Q: The target is a homeobox domain-containing protein from Meloidogyne incognita.

Target sequence: MFSEKSLISLLEHRFSEQKYLASTERALLASQLKIRDGQVKTWFQNRRTKWRRKIDEEESKKKSERK

Starting binder: SLDGLDEDQRQNAILLLLRILISRLERLIRRRRAAGDRRAARRYRRQFREAARTLREQRRAAGLPPTEEQRAIYRRAAQ

This is the structural model for those sequences.
């Protein structure tokens, strides 16, 4: 049984290695973490959105500073 | 506590934990209704509505658009 801290740490570690999971990979991870497949799916979607937005903000700042 | 996470990581952790809580509350409501325990079911129903409202607020604050799953949750909470 995973504590909240352990659950989140495992998800963040997996995301650091792999931004996208195939559906079979996601289902296995959800089973390992003892949460629903849909919860892992949404967690990764949210995490990718924030990750991409951070990248976009960094690129926009660099372009603005160069001008 | 979620110490050691940056703000984006903390926000996403809170969203996941709220979603897990919502799932547990919906199961509890169903179980209490099946058992005829209307008072407990109403109490969990109130908690579910609060958790759904919090989820919506936290997603909005994080700049995350709702998914179809979350819209379904919000509809059930409004009933």
């Amino acid at each position: 049984m995973f504590s909240e801290k352990s659950l989140i740490s495992l998800l963040e570690h997996r995301f650091s290695e792999q931004k996208y999971l195939a559906s079979t990979e996601r289902a296995l991870l959800a089973s390992q973490l003892k949460i629903r497949d849909g919860q892992v799916k949404t967690w990764f979607q949210n995490r990718r959105t924030k990750w991409r937005r951070k990248i976009d903000e960094e690129e926009s700042k660099k372009k603005s500073e160069r001008k | 506590s979620l110490d050691g996470l940056d703000e984006d990581q903390r926000q996403n952790a809170i969203l996941l934990l709220l979603r897990i809580l919502i799932s547990r509350l919906e199961r509890l409501i169903r179980r209490r209704r099946a058992a005829g325990d209307r008072r407990a079911a109403r109490r969990y129903r109130r908690q579910f509505r609060e958790a759904a409202r919090t989820l919506r607020e936290q997603r909005r604050a994080a700049g995350l658009p709702p998914t179809e799953e979350q819209r379904a949750i919000y509809r059930r909470a409004a009933q």

A: All structures and outcomes here are computed predictions, with no binding measurements behind them.

Q: What's the binding verdict on R59K, in the binder's second helix?

A: Favorable: much stronger predicted binding. The starting binder has no reliable placement on the target, whereas this variant settles into one, with K59 just grazing the target's N46. So faint a contact does not explain the gain. R59K is carried forward into the parent sequence, the best design so far.

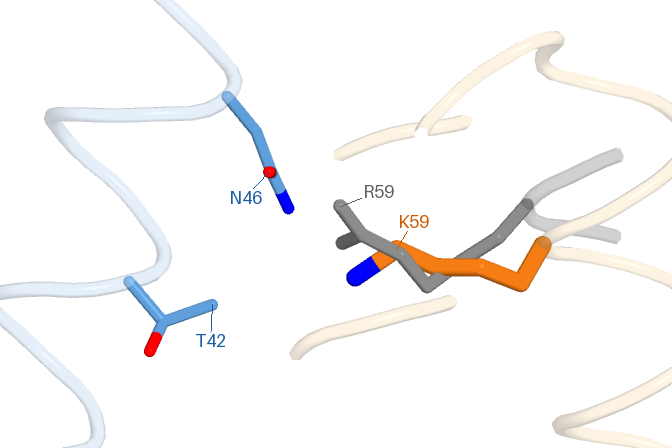
R59K near target T42 and N46, with the old side chain gray, the new one orange and target residues blue. Only one of the repeated predictions is pictured each time, with dashes for its possible hydrogen bonds; some don't hold up in repeat predictions, and the text doesn't count them.

Q: R19M, in the binder's first helix, would impair recognition of the target. True?

A: Not true; recognition is predicted to improve. Arginine only brushes target Q39, and methionine brushes Q39 and R36, while binder Q11 loses its hydrogen bond to target K50. Removing a positive charge near the target's R36 may relieve repulsion. R19M joins the parent sequence.

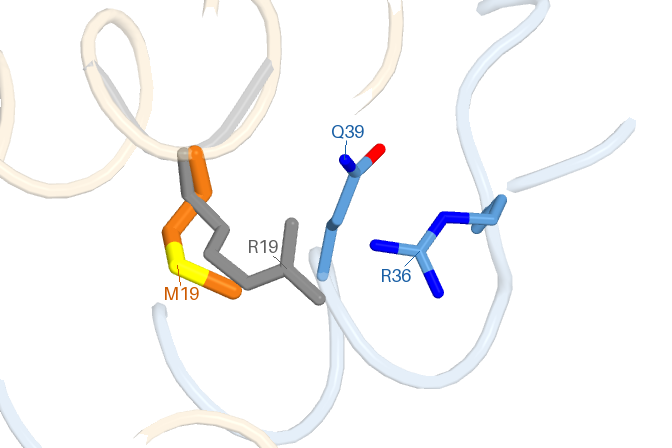
R19M with target R36 and Q39.

Q: Is N12Y, also in the first helix, expected to keep, gain or lose binding?

A: Likely to lose a great deal. Binder N12 rests against target W43 and hydrogen bonds to its backbone and to N46. With tyrosine, no dependable binding arrangement emerges, perhaps because the ring is too large for a site that accommodates a small amide. The parent sequence stays unchanged.

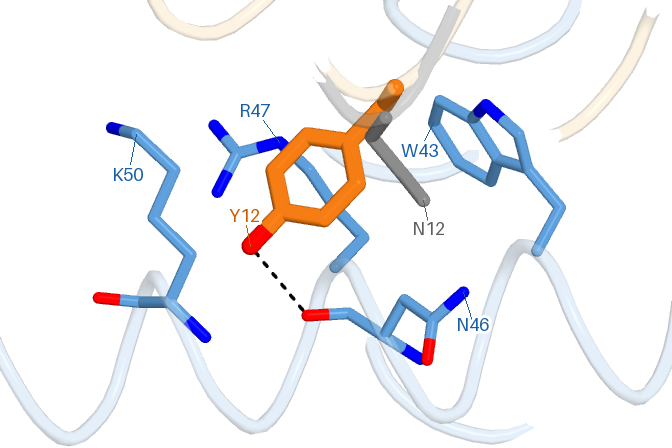
N12Y with target W43, N46, R47 and K50.

Q: What's the verdict on L16I, one turn further along?

A: Unfavorable: much weaker predicted binding. Binder L16 nestles among the target's L7, I35, Q39 and W43, a largely hydrophobic patch, and the isoleucine variant cannot be placed reliably. Both side chains are nonpolar and equal in size, so shape probably matters: isoleucine branches closer to the backbone. Leucine stays.

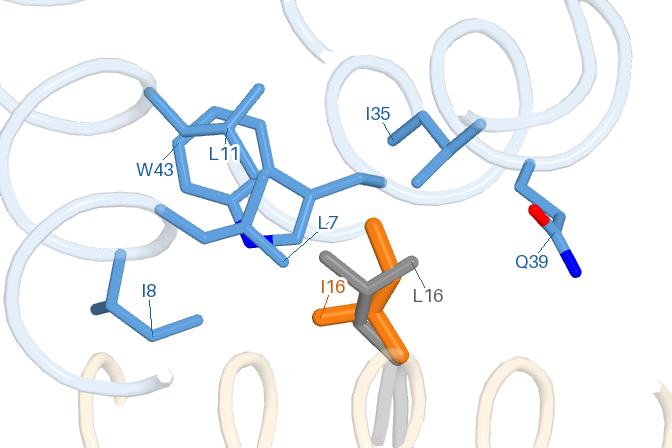
L16I with target L7, I8, L11, I35, Q39 and W43.

Q: K59L, back in the second helix, would impair recognition. True?

A: Not true; predicted recognition improves greatly. Lysine grazes target N46, while leucine has no consistent target contact. Elsewhere, binder L5 now meets target I8, M19 meets target T42, and Q11 regains its hydrogen bond to target K50, although N12 loses its packing against target W43 and its hydrogen bond to N46. The benefit appears indirect, possibly through how the binder's helices sit together. K59L enters the parent sequence alongside R19M.

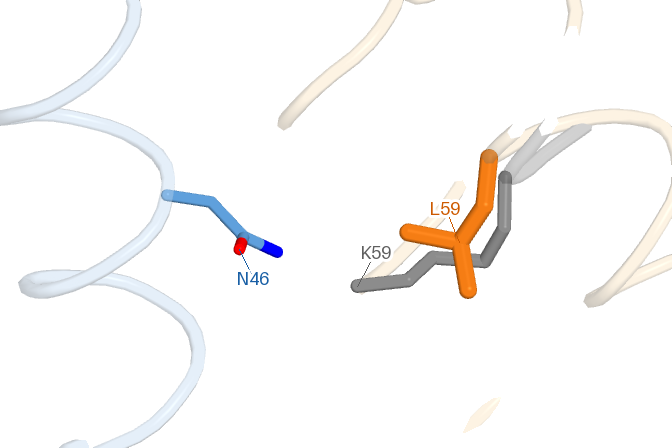
K59L with target N46.

Q: Does I20Y, in the first helix, keep, gain or lose binding?

A: It is likely to lose binding heavily. Binder I20 makes a nonpolar contact with target I35, and with tyrosine the complex has no well-defined arrangement. A larger ring with a polar tip may fit poorly there. The mutation is dropped.

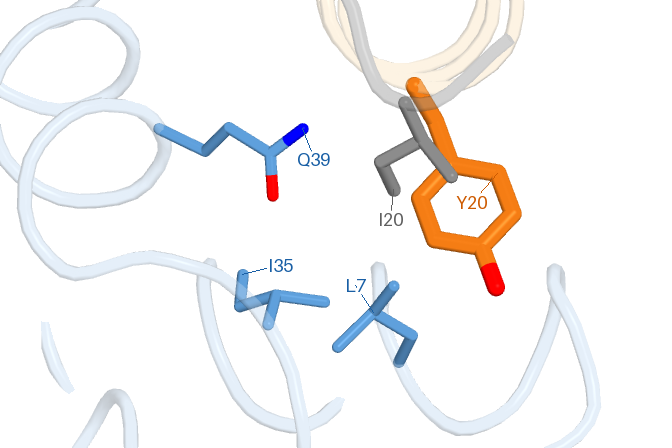
I20Y with target L7, I35 and Q39.

Q: What's the verdict on A62V, at the end of the second helix?

A: Unfavorable: weaker modelled binding. Both residues hydrogen bond to target K50 through their backbone, and binder E69 even gains contact with target G38, so the contacts do not explain the loss. Valine's poorer suitability for helices might contribute. Alanine stays.

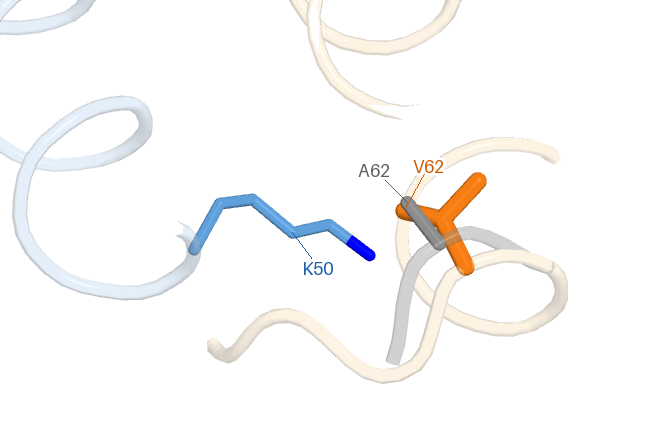
A62V with target K50.

Q: A62L, at the same position, would impair recognition. True?

A: True, predicted recognition is severely impaired. The backbone hydrogen bond moves from target K50 to R53. Binder S23 switches its hydrogen bond from target Q39 to R36, T67 loses one to target T42, and Q70 gains one to target N46. Leucine suits helices, so bulk shifting the interface is a better guess for both mutations here. The parent sequence stands.

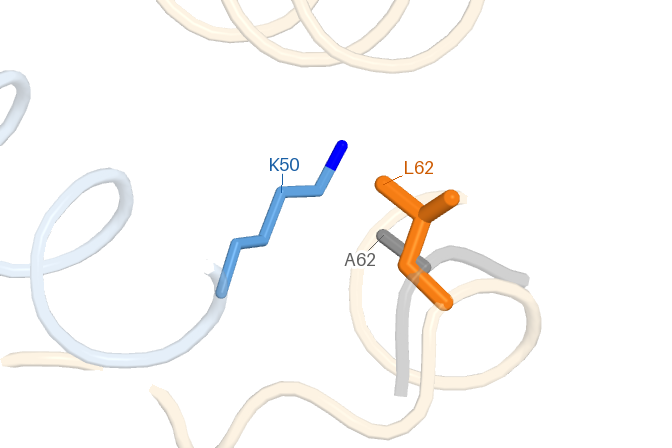
A62L with target K50.

Q: Should L15Y, in the first helix, keep, gain or lose binding?

A: A large loss is expected. Either side chain only skims target N46, but with tyrosine, binder L5 leaves target I8, A62 loses its backbone bond to target K50, and E69 loses its salt bridge to target K41. The ring may disturb how the whole binder sits. Leucine is retained.

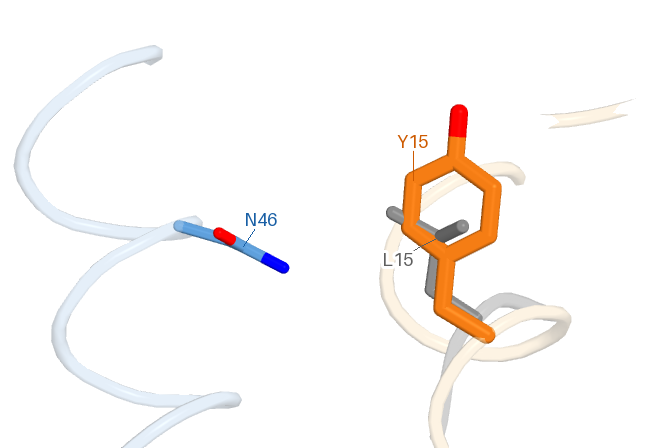
L15Y with target N46.

Q: This round is D8E, early in the first helix. What's the verdict?

A: Unfavorable: weaker predicted binding. Binder D8 lies against target K50 and forms a salt bridge with it. Glutamate keeps the contact but loses the bridge, and binder S23 trades target Q39 for R36. Since the charge is the same, the extra length probably misplaces the carboxylate. Aspartate stays.

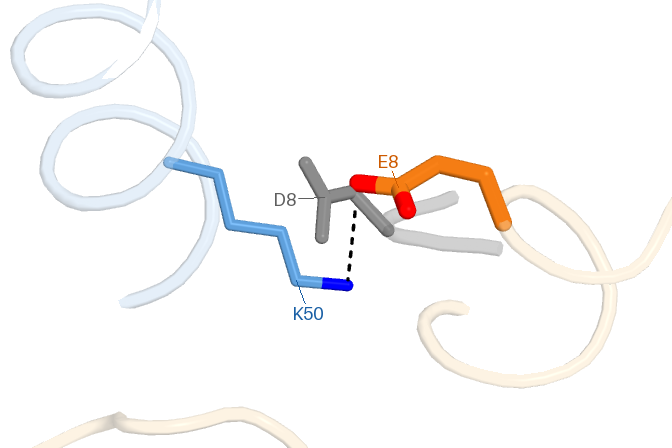
D8E with target K50.

Q: L64I, in the loop after the second helix, would impair recognition. True?

A: True, and the predicted loss is large. Binder L64 lies across target N46, T49 and K50, whereas isoleucine hardly reaches N46. Binder L5 loses its packing with target I8, and target T42 loses both packing from M19 and the hydrogen bond from T67. New contacts with target W43 and R36 do not compensate. Leucine's shape again seems important, and it remains.

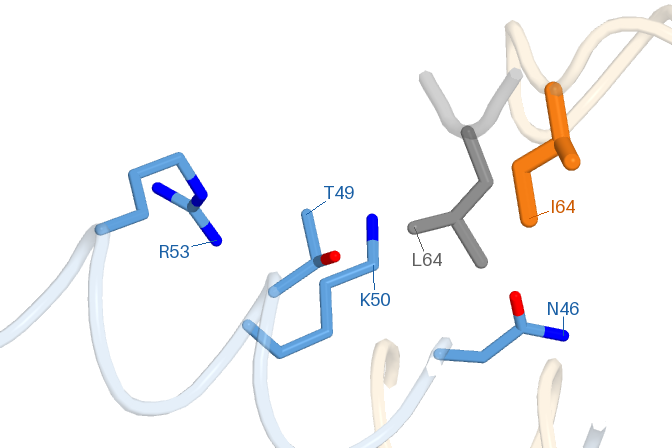
L64I with target N46, T49, K50 and R53.

Q: Is N12P, in the first helix, expected to keep, gain or lose binding?

A: Likely to lose a great deal. In the current parent sequence, N12 leans on target N46, while the proline variant has no trustworthy placement. Proline lacks the backbone NH that a helix uses for hydrogen bonding, so it may distort this stretch. Asparagine is kept.

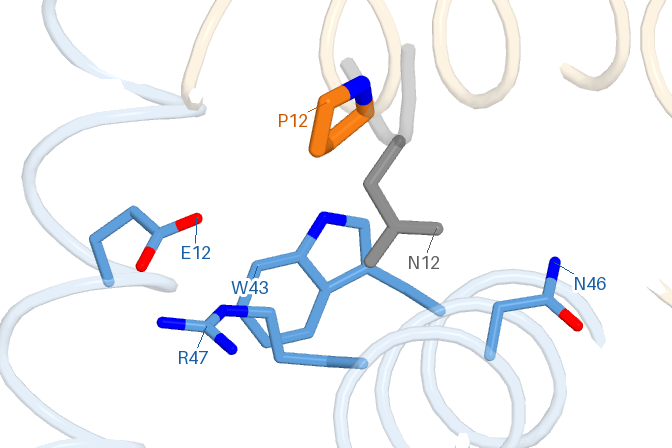
N12P laid onto the parent's pose, with target E12, W43, N46 and R47.

Q: What's the verdict on E69D, in the third helix?

A: Unfavorable: weaker computed binding. Binder E69 forms a salt bridge with target K41, but aspartate only brushes G38, K41 and T42, probably being too short to pair well. Packing against target I8 and I35 also goes, as does binder T67's hydrogen bond to target T42, though S23 gains one to target R36. Glutamate stays.

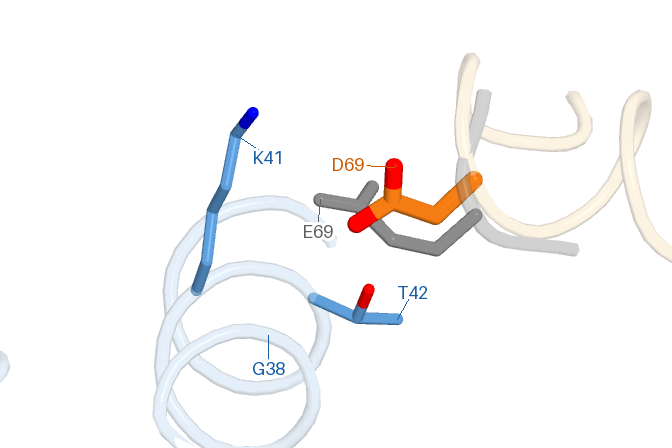
E69D with target G38, K41 and T42.

Q: Q11A, in the first helix, would impair recognition. True?

A: Not true; predicted recognition stays about steady. Binder Q11 hydrogen bonds to target K50, while alanine makes no lasting contact, and binder E69 picks up packing with target G38. The bond seems dispensable, perhaps because binder D8, A62 and L64 still engage that lysine. With no clear gain, the parent sequence keeps Q11.

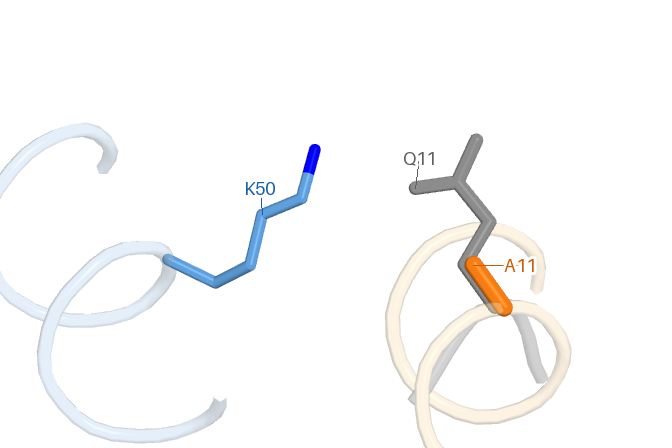
Q11A with target K50.

Q: Does L17K, in the same helix, keep, gain or lose binding?

A: It is likely to lose binding. Both side chains rest against target E4, but lysine forms no salt bridge despite the opposite charge. Binder L5 and I20 lose their packing with target I8 and I35, and S23 its hydrogen bond to target Q39. Leucine may seat this helix better, and it stays.

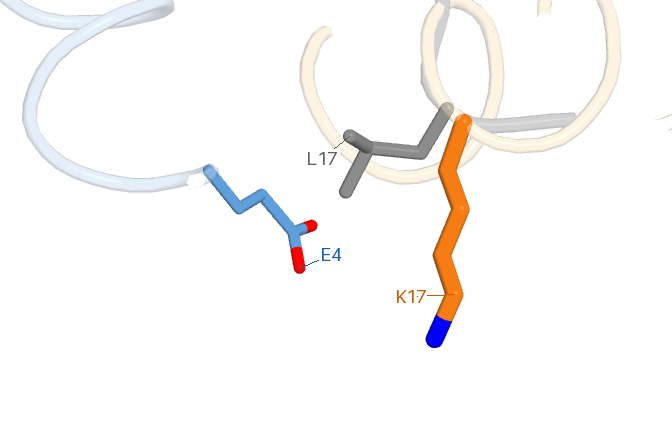
L17K with target E4.

Q: What's the verdict on E69A, in the third helix?

A: Unfavorable: weaker predicted binding. The salt bridge to target K41 disappears, and alanine only grazes target T42. Binder T67 also loses both its hydrogen bond and its packing with T42. Together with the E69D round, this suggests the position needs both charge and reach. The mutation is set aside.

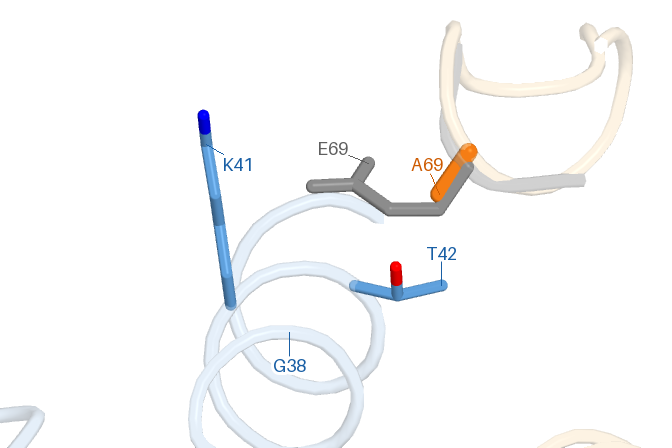
E69A with target G38, K41 and T42.

Q: A62K, at the end of the second helix, would impair recognition. True?

A: True, modelled recognition is severely impaired. The backbone bond to target K50 gives way to a faint touch on R53. Binder D8 loses its salt bridge to K50, and L64 its packing against target N46 and K50. Bulk is a plausible problem in all three substitutions here, with charge repulsion perhaps adding to it for lysine. Alanine stays.

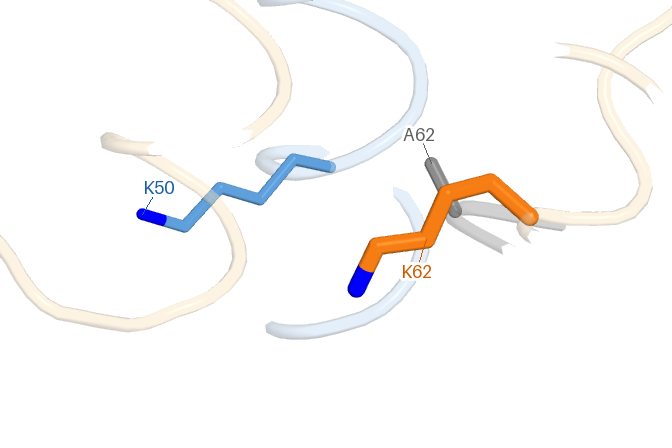
A62K with target K50.

Q: Which design is best overall?

A: The one carrying R19M and R59L, the latter reached by way of lysine. It is predicted to bind far better than the start, with a confidently modelled interface.

Final binder: SLDGLDEDQRQNAILLLLMILISRLERLIRRRRAAGDRRAARRYRRQFREAARTLREQLRAAGLPPTEEQRAIYRRAAQ

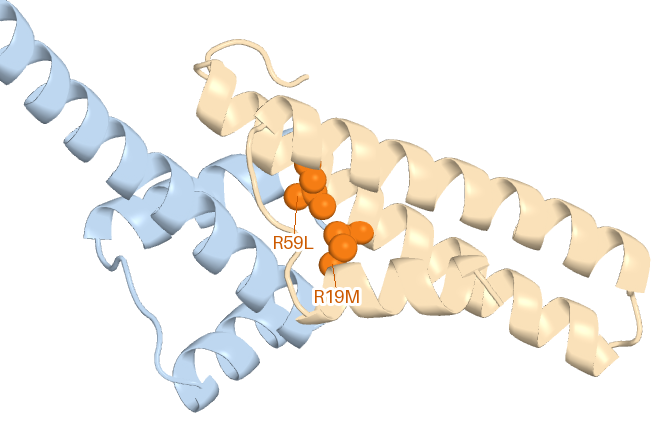
The final complex, with the target pale blue, the binder pale orange and the side chains changed by R19M and R59L as orange spheres.

Q: What does this target want from a binder?

A: The predictions favor a nonpolar face along and just before the binder's first helix: L16 against target L7, Q39 and W43, I20 against target I35, L5 and A13 against target I8, and M19 against target T42. In the loop after the second helix, they favor leucine at 64 across target N46, T49 and K50, with T67 hydrogen bonding to target T42. Two acids of the right length pair with target lysines: aspartate at binder position 8 for K50, and glutamate at 69 for K41.

They also favor asparagine at binder position 12, a small alanine at 62 and leucine at 59, even though that leucine has no steady target contact. Binder Q11 appears optional. They disfavor tyrosine at 12, 15 or 20, proline at 12, lysine at 17, larger side chains at 62, and even the seemingly mild swap of leucine for isoleucine at 16 or 64.